Biochemist: Which surface of the target, a toxin from Gammaproteobacteria, does this nanobody cover?

Target: MSLFLISRAARGDLKNIAAYTQKTWGTEQRRSYIKELDRTFLFLAENPMSGTPCDYIISGLKKHRHESHTIFYENKDNSIFIVRVLHKSMDTESQLEKP

Starting binder: EVQLVESGGGLVQPGRSLTLSCAASGFTVSDYALGWYRQAPGKQRELVAAILDDYTYYADSVKGRFTISRDNAKNSIYLQMNSLRPEDTALYYCAASEFGGFNYFDYWGQGTQVTVSS

In silico complex, binder last:
Amino acid sequence: MSLFLISRAARGDLKNIAAYTQKTWGTEQRRSYIKELDRTFLFLAENPMSGTPCDYIISGLKKHRHESHTIFYENKDNSIFIVRVLHKSMDTESQLEKP
Amino acid sequence: EVQLVESGGGLVQPGRSLTLSCAASGFTVSDYALGWYRQAPGKQRELVAAILDDYTYYADSVKGRFTISRDNAKNSIYLQMNSLRPEDTALYYCAASEFGGFNYFDYWGQGTQVTVSS
Repeated sequence: MSLFLISRAARGDLKNIAAYTQKTWGTEQRRSYIKELDRTFLFLAENPMSGTPCDYIISGLKKHRHESHTIFYENKDNSIFIVRVLHKSMDTESQLEKP
Repeated sequence: EVQLVESGGGLVQPGRSLTLSCAASGFTVSDYALGWYRQAPGKQRELVAAILDDYTYYADSVKGRFTISRDNAKNSIYLQMNSLRPEDTALYYCAASEFGGFNYFDYWGQGTQVTVSS
């Protein structure tokens, strides 16, 4: 049975997304958007090959677009590991090279 | 204020069953990732079971014996523990997180003790 696991960096990304959404559109939109992201993580955990390969950035990295954000993840045994969740306007290489 | 309150622990004989309950307040359980952890003396806390929407996870050591469930009307989660063994003896914690990922939980209960002994 597959898990989805979240990196420390991606947890920070999600906290920032939640805060921005709440400030901009209120608490209900925050809950709705975060729940949609969680459902997308579950989908990727069940369908780990559905993302677009990003091997040119990091070997084994995949990406999946959800609304205004791109989910970067990789496979780990019987789980997926969410590496980052970045706004579509961000410089991908700069953001993914950060520790 | 988010609160999680566990109940239902106790002393039981091996092979018996026990149901743990976790009452949640300050959030809606259907919107969160929820889990049961346990910690035996001298051991690290381990994830036993987790639920997000219709997706469930079980540790190999309890698969087939334990069942996590959610009652949205009572805003509660449960852990049905069947065929209990002495190695299931531990302090059991309910945990919750707004963000998915069964490796990070933000909110924790105080725990309820389960002791499996003859």

Structural biologist: It covers the N-terminal loop and nearby helices, where hydrophobic patches lie among mostly positive charges. All structures and binding outcomes here are computed, not measured. Numbering is sequential along each chain, not an antibody scheme. Each mutant is built on the reference, the best binder so far, and compared with it.

Biochemist: In CDR2, Leu52 rests on target Phe4, Asp38 and Leu42; in CDR3, Glu98 forms a salt bridge with target Arg30. Could Leu52 to Gly with Glu98 to Thr tighten the hold?

Structural biologist: No, the predicted hold is far looser, with no reliable placement. Losing hydrophobic bulk, the charge pair or both may be responsible.

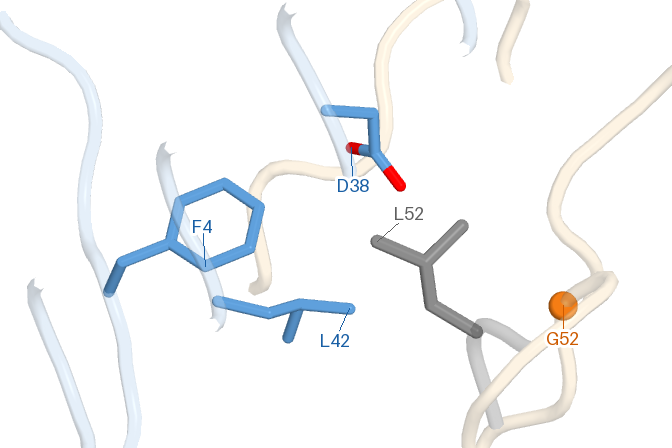
Leu52 to Gly beside target Phe4, Asp38 and Leu42, with the old side chain gray, the new orange and target residues blue. Only one of the repeated predictions is pictured each time, with dashes for its possible hydrogen bonds; the text goes by what most predictions agree on, which may be fewer bonds.

Biochemist: Asn103 in CDR3 touches target Leu5 and hydrogen-bonds to the target's Ile6 backbone. With Asn103 to Tyr, is binding predicted to drop?

Structural biologist: Yes, it's predicted to drop sharply. No convincing pose emerges; the large ring probably cannot reproduce the small amide's bond.

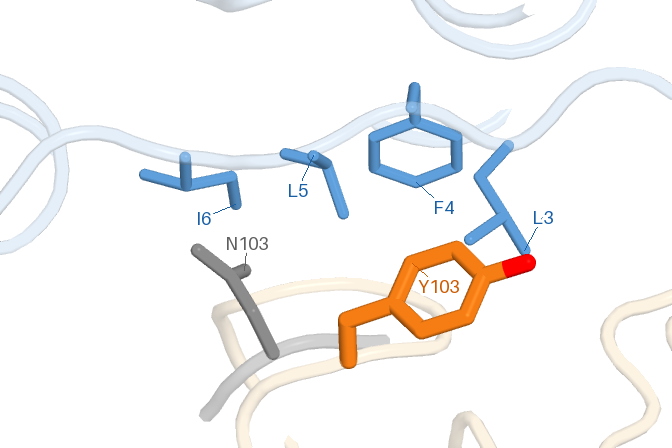
Asn103 to Tyr, overlaid on the reference pose, near target Leu5 and Ile6.

Biochemist: The backbone of CDR3's Gly100 hydrogen-bonds to target Asp38. Is Gly100 to Lys with Asn103 to Tyr better, worse or equivalent?

Structural biologist: Far worse, as modelled, and its position is uncertain. Tyr103 does that alone, so we learn little about lysine.

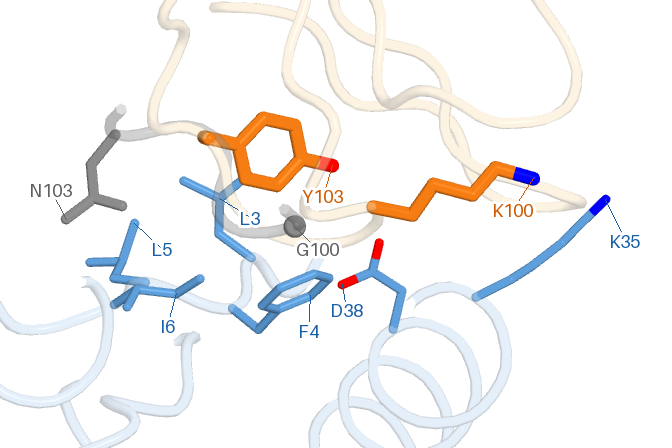
Gly100 to Lys and Asn103 to Tyr, overlaid on the reference pose, near target Leu5, Ile6 and Asp38.

Biochemist: CDR2's Tyr57 touches target Leu3, and CDR3's Tyr104 lies against target Ile6 and Arg11. Would Tyr57 to Lys with Tyr104 to Glu make the complex more or less stable?

Structural biologist: About equally stable in the prediction, so neither is kept. Lys57 touches target Met1 and Leu3, and Glu104 forms a salt bridge with target Arg11, but Gly100 loses its bond. Gains and losses may cancel.

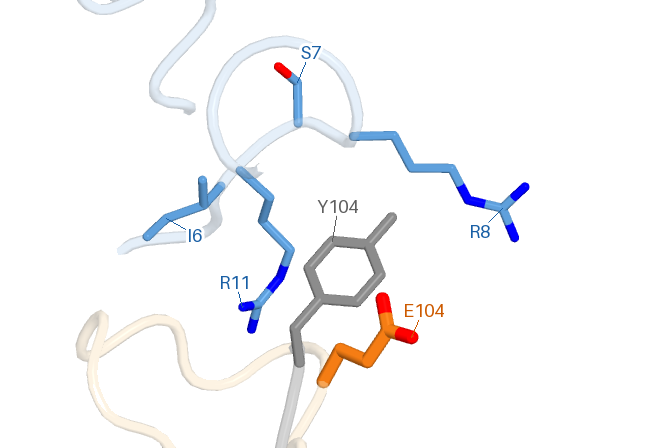
Tyr104 to Glu near target Ile6, Arg8 and Arg11.

Biochemist: CDR1's Asp31 pairs with target Lys35, while CDR3's Phe99 nestles among target Leu14, Lys15, Ala18 and Ile34. Should I worry about Asp31 to Ile with Phe99 to Val?

Structural biologist: Yes, predicted binding worsens greatly, leaving no dependable pose. Isoleucine lacks the charge and valine may underfill that helical patch; either could matter.

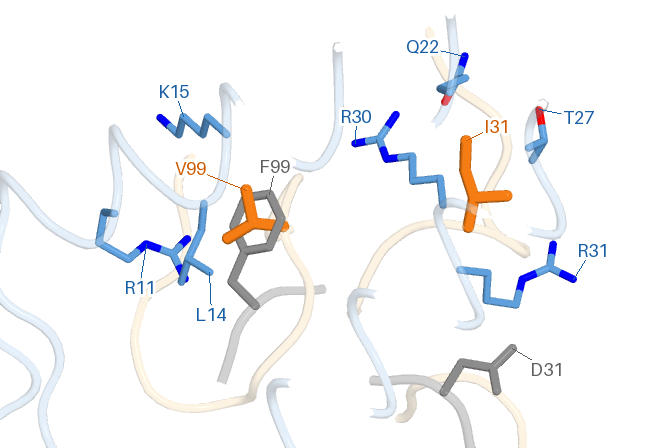
Asp31 to Ile and Phe99 to Val near target Leu14, Lys15 and Arg31.

Biochemist: Could Asn103 to Leu, replacing the amide bonded to target Ile6, give a tighter hold?

Structural biologist: No, a looser one is predicted. The binder shifts, with Leu103 against target Phe4, Ile6, Leu14 and Phe41, while Leu52 leaves target Phe4 and Asp38. The new packing apparently doesn't repay the lost anchor.

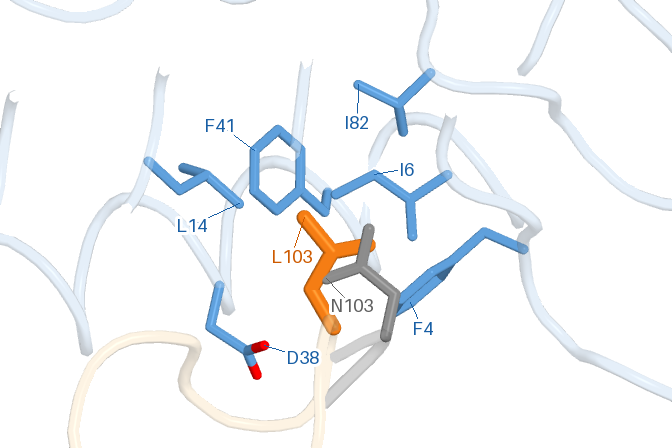
Asn103 to Leu, with the reference overlaid on the new pose, near target Phe4, Ile6, Leu14 and Phe41.

Biochemist: Take Gly100, bonded to target Asp38, and Tyr104, on target Ile6 and Arg11. Is Gly100 to Phe with Tyr104 to Gln a downgrade?

Structural biologist: Yes, a predicted downgrade, without a trustworthy pose. The loop may need glycine's smallness or flexibility, though this pair doesn't isolate that.

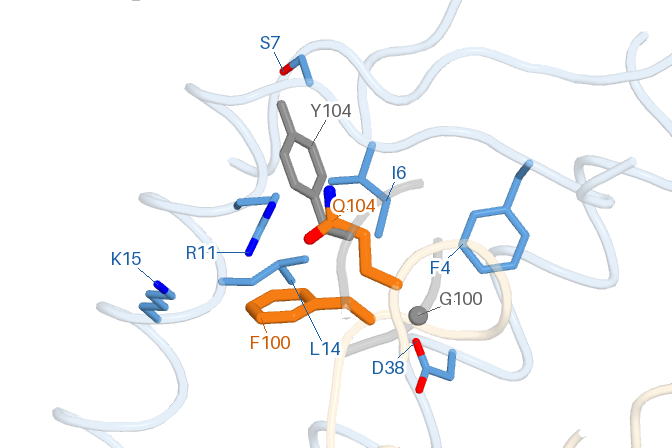
Gly100 to Phe and Tyr104 to Gln near target Ile6, Arg11 and Asp38.

Biochemist: CDR2's Tyr55 touches target Met1, Ser2 and Leu42 and bonds to the target backbone at Ser2 and Leu3. CDR3's Phe102 touches target Leu3. Assuming Tyr55 to Gly and Phe102 to Gly, does binding drop?

Structural biologist: Yes, it's predicted to fall steeply, and the binder cannot be placed reliably. Removing both rings probably strips support from the target's N-terminal loop.

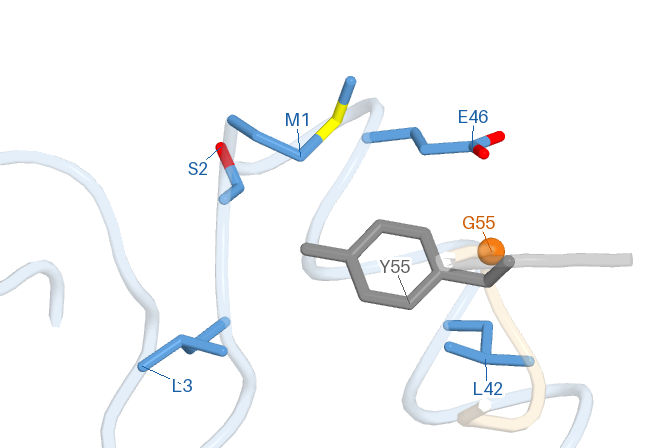
Tyr55 to Gly, overlaid on the reference pose, near target Met1, Ser2, Leu3 and Leu42.

Biochemist: How does Glu98 to Asn rate, replacing the partner of target Arg30?

Structural biologist: As a worse predicted binder. Asn98 only grazes target Arg30 and Ile34, suggesting that the salt bridge matters.

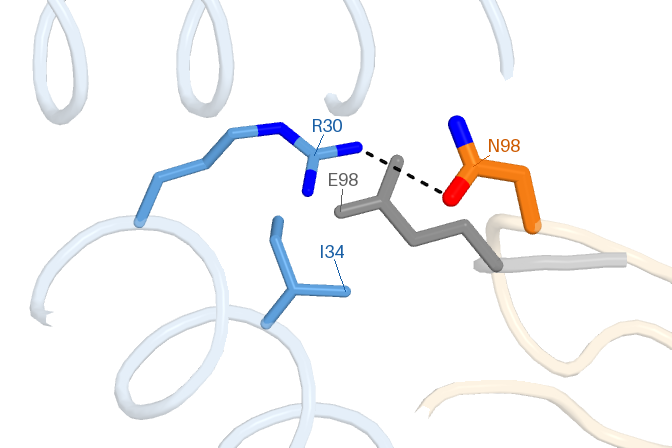
Glu98 to Asn near target Arg30 and Ile34.

Biochemist: Would Asn103 to Val, at the contact with target Leu5 and Ile6, make the complex more or less stable?

Structural biologist: Much less stable, as computed, with no clear pose. Like tyrosine and leucine, valine lacks the amide that seems to secure the target backbone.

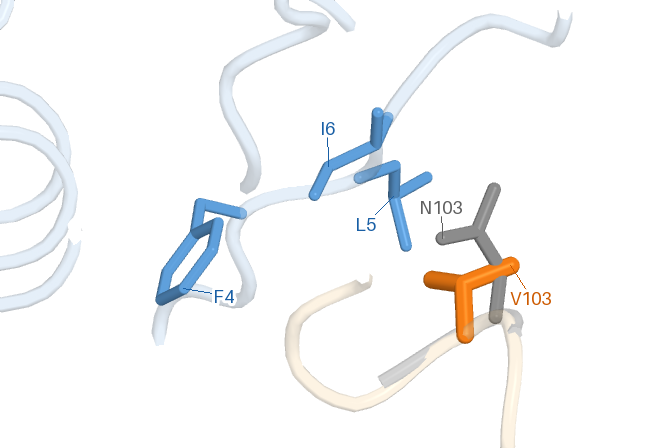
Asn103 to Val, overlaid on the reference pose, near target Phe4, Leu5 and Ile6.

Biochemist: CDR2's Thr56 brushes target Met1, and Tyr104 leans on target Ile6 and Arg11. Is Thr56 to Trp with Tyr104 to Gln a downgrade?

Structural biologist: No, it's predicted to be a lateral move, so the reference stays. Trp56 remains peripheral, while Gln104 hydrogen-bonds to target Arg11, perhaps compensating for the ring. That tolerance casts suspicion on Phe100 in the earlier pair.

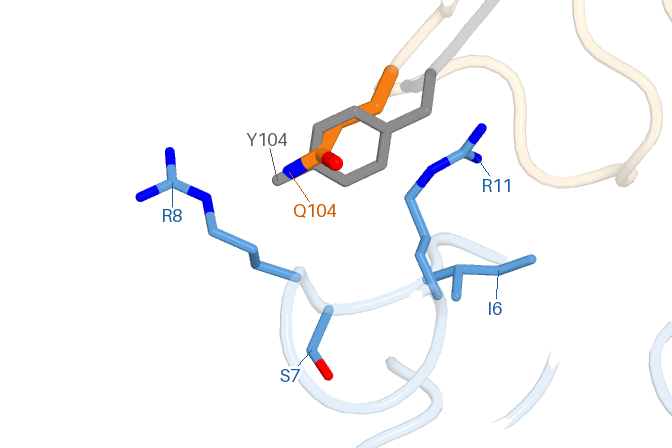
Tyr104 to Gln near target Ile6, Arg8 and Arg11.

Biochemist: CDR2's Asp54 has no lasting contact, unlike Tyr104 on target Ile6 and Arg11. Should I fear Asp54 to Gly with Tyr104 to Glu?

Structural biologist: No, predicted binding improves, and this becomes the reference. Glu104 forms salt bridges with target Arg8 and Arg11, although binder Ser30 and Gly100 lose backbone bonds. An acid plausibly suits those arginines, but it brings no net gain alongside Lys57, so Gly54 may contribute.

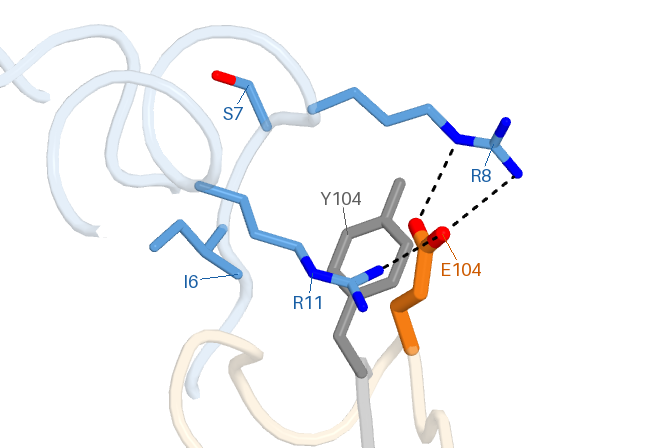
Tyr104 to Glu near target Ile6, Arg8 and Arg11.

Biochemist: Could Phe99 to Tyr tighten the hold where the ring meets target Leu14, Lys15, Ala18 and Ile34?

Structural biologist: No, the modelled hold is similar, and Phe99 stays. Tyrosine trades contact with target Ile34 for a hydrogen bond to target Arg30. Either ring seems to cover the patch.

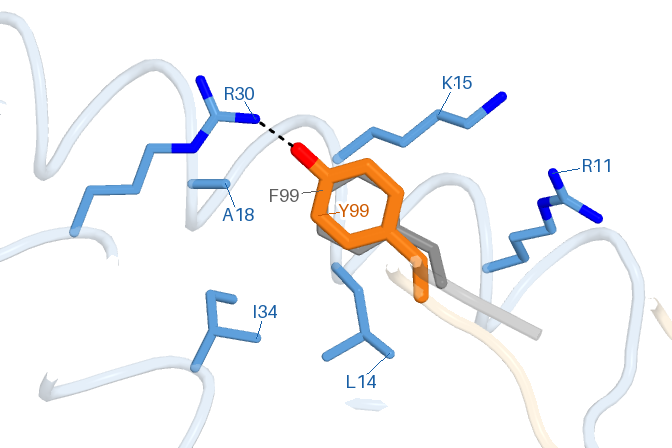
Phe99 to Tyr near target Leu14, Lys15, Ala18, Arg30 and Ile34.

Biochemist: CDR2's Asp53 has a salt bridge with target Arg39. With Asp53 to Gln, is binding predicted to drop?

Structural biologist: No, it's predicted to rise, and Gln53 joins the reference. It hydrogen-bonds to the backbone of target Lys35; the longer, neutral side chain may fit this helix better.

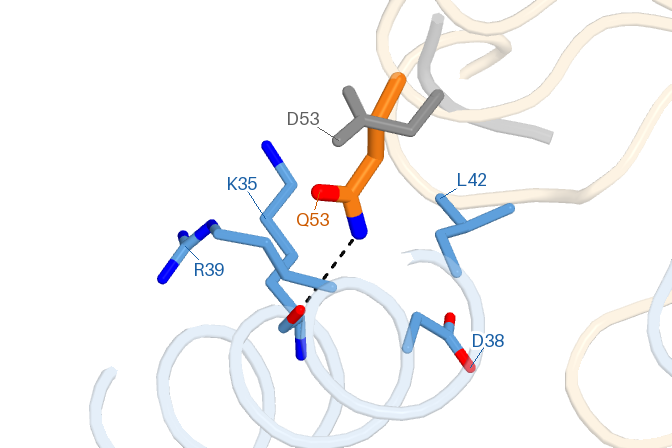
Asp53 to Gln near target Lys35 and Arg39.

Biochemist: Glu98 still pairs with target Arg30. Is Glu98 to Asp better, worse or equivalent?

Structural biologist: Worse, by prediction. Asp98 makes no persistent contact despite keeping the charge. Asparagine is similarly short, so reach appears important.

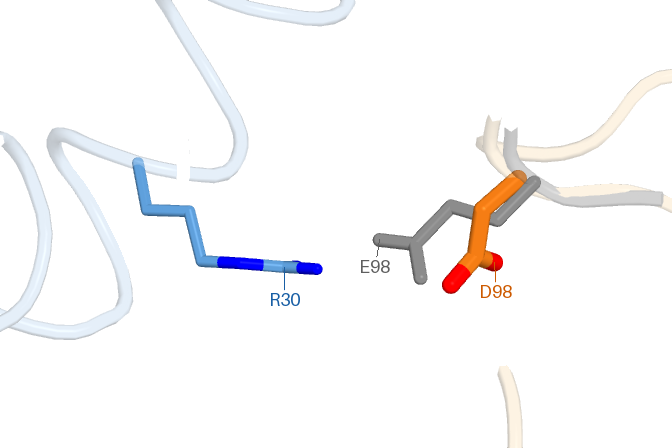
Glu98 to Asp near target Arg30.

Biochemist: Asp31 now pairs with target Arg31 and Lys35, while Gly100 skims target Ile6 and Arg11. How would Asp31 to Trp with Gly100 to Met affect stability?

Structural biologist: The predicted complex is far less stable. Trp31 lies against target Arg31 without the salt bridges, and Met100 meets target Phe4. Lost charge pairing, a constrained loop or both could explain it.

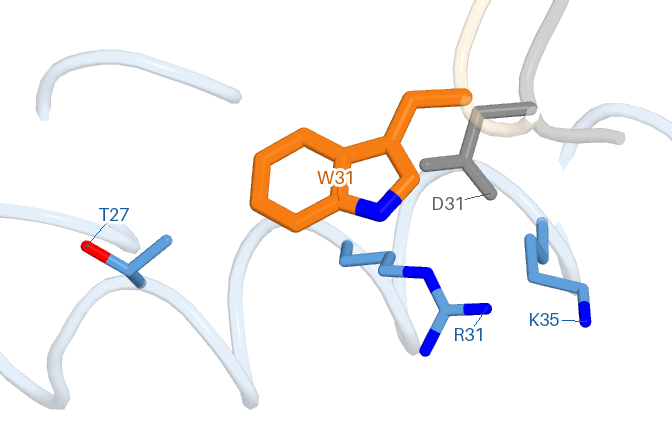
Binder Asp31 to Trp near target Thr27, Arg31 and Lys35.

Biochemist: CDR2's Tyr58 makes no consistent contact. Is Tyr58 to Phe a downgrade?

Structural biologist: No, a sideways step is predicted, and Tyr58 stays. Phe58 doesn't engage the target either, so the hydroxyl probably matters little.

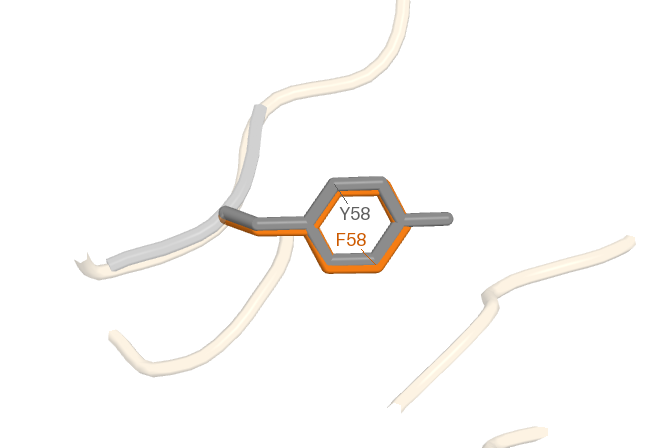
Tyr58 to Phe, with no target residue close enough to draw.

Biochemist: Tyr57 touches target Leu3, and Glu104 now pairs with target Arg11. Should I worry about Tyr57 to Asp with Glu104 to Leu?

Structural biologist: No, binding is predicted to improve, and both are kept. Asp57 touches target Met1 and Leu3 and hydrogen-bonds to target Ser2's side chain and backbone. Leu104 lies along target Ile6, Arg8 and Arg11, probably using the arginines' hydrocarbon stems. Neither swap can take sole credit.

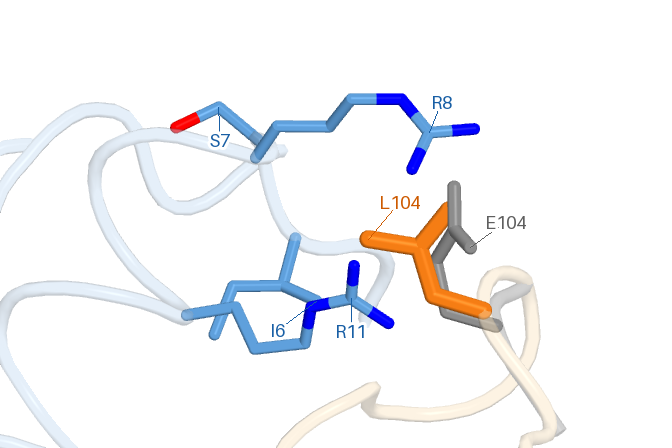
Glu104 to Leu near target Ile6, Arg8 and Arg11.

Biochemist: Which design comes out best overall?

Structural biologist: The one carrying Asp53 to Gln, Asp54 to Gly, Tyr57 to Asp and Tyr104 to Leu. It's predicted to bind far better than the start, with moderate confidence in the interface.

Final binder: EVQLVESGGGLVQPGRSLTLSCAASGFTVSDYALGWYRQAPGKQRELVAAILQGYTDYADSVKGRFTISRDNAKNSIYLQMNSLRPEDTALYYCAASEFGGFNLFDYWGQGTQVTVSS

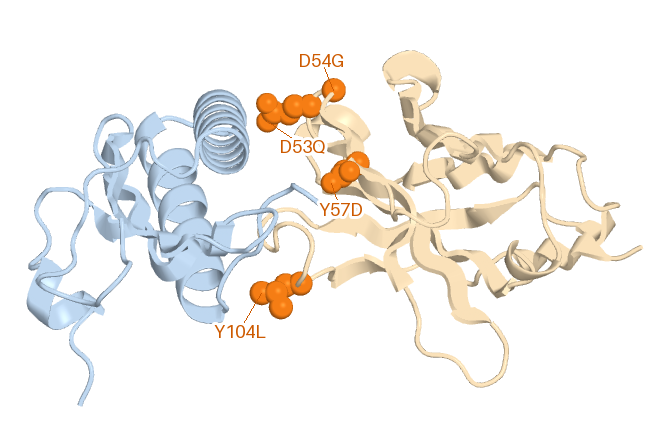
The final complex, with the target pale blue, the binder pale orange and side chains that differ from the start as orange spheres.

Biochemist: So what does this target want from a binder?

Structural biologist: In CDR3, the predictions favor Asn103's amide against the target's Ile6 backbone, Glu98's long acid reaching target Arg30, and an aromatic ring at 99 on the helical patch. Position 104 is more permissive: tyrosine, glutamine, glutamate and leucine can all engage target Arg11.

In CDR2, they favor glutamine over aspartate at 53, while Gly54 and Asp57 have support only from paired swaps. Paired swaps also suggest keeping the bulk of Leu52, Tyr55 and Phe102 around the target's N-terminal loop and Leu42, an acid at binder position 31, and glycine at 100. They argue against replacing Asn103 with hydrophobic or aromatic residues, shortening Glu98, enlarging Gly100 or cutting away the large packing side chains.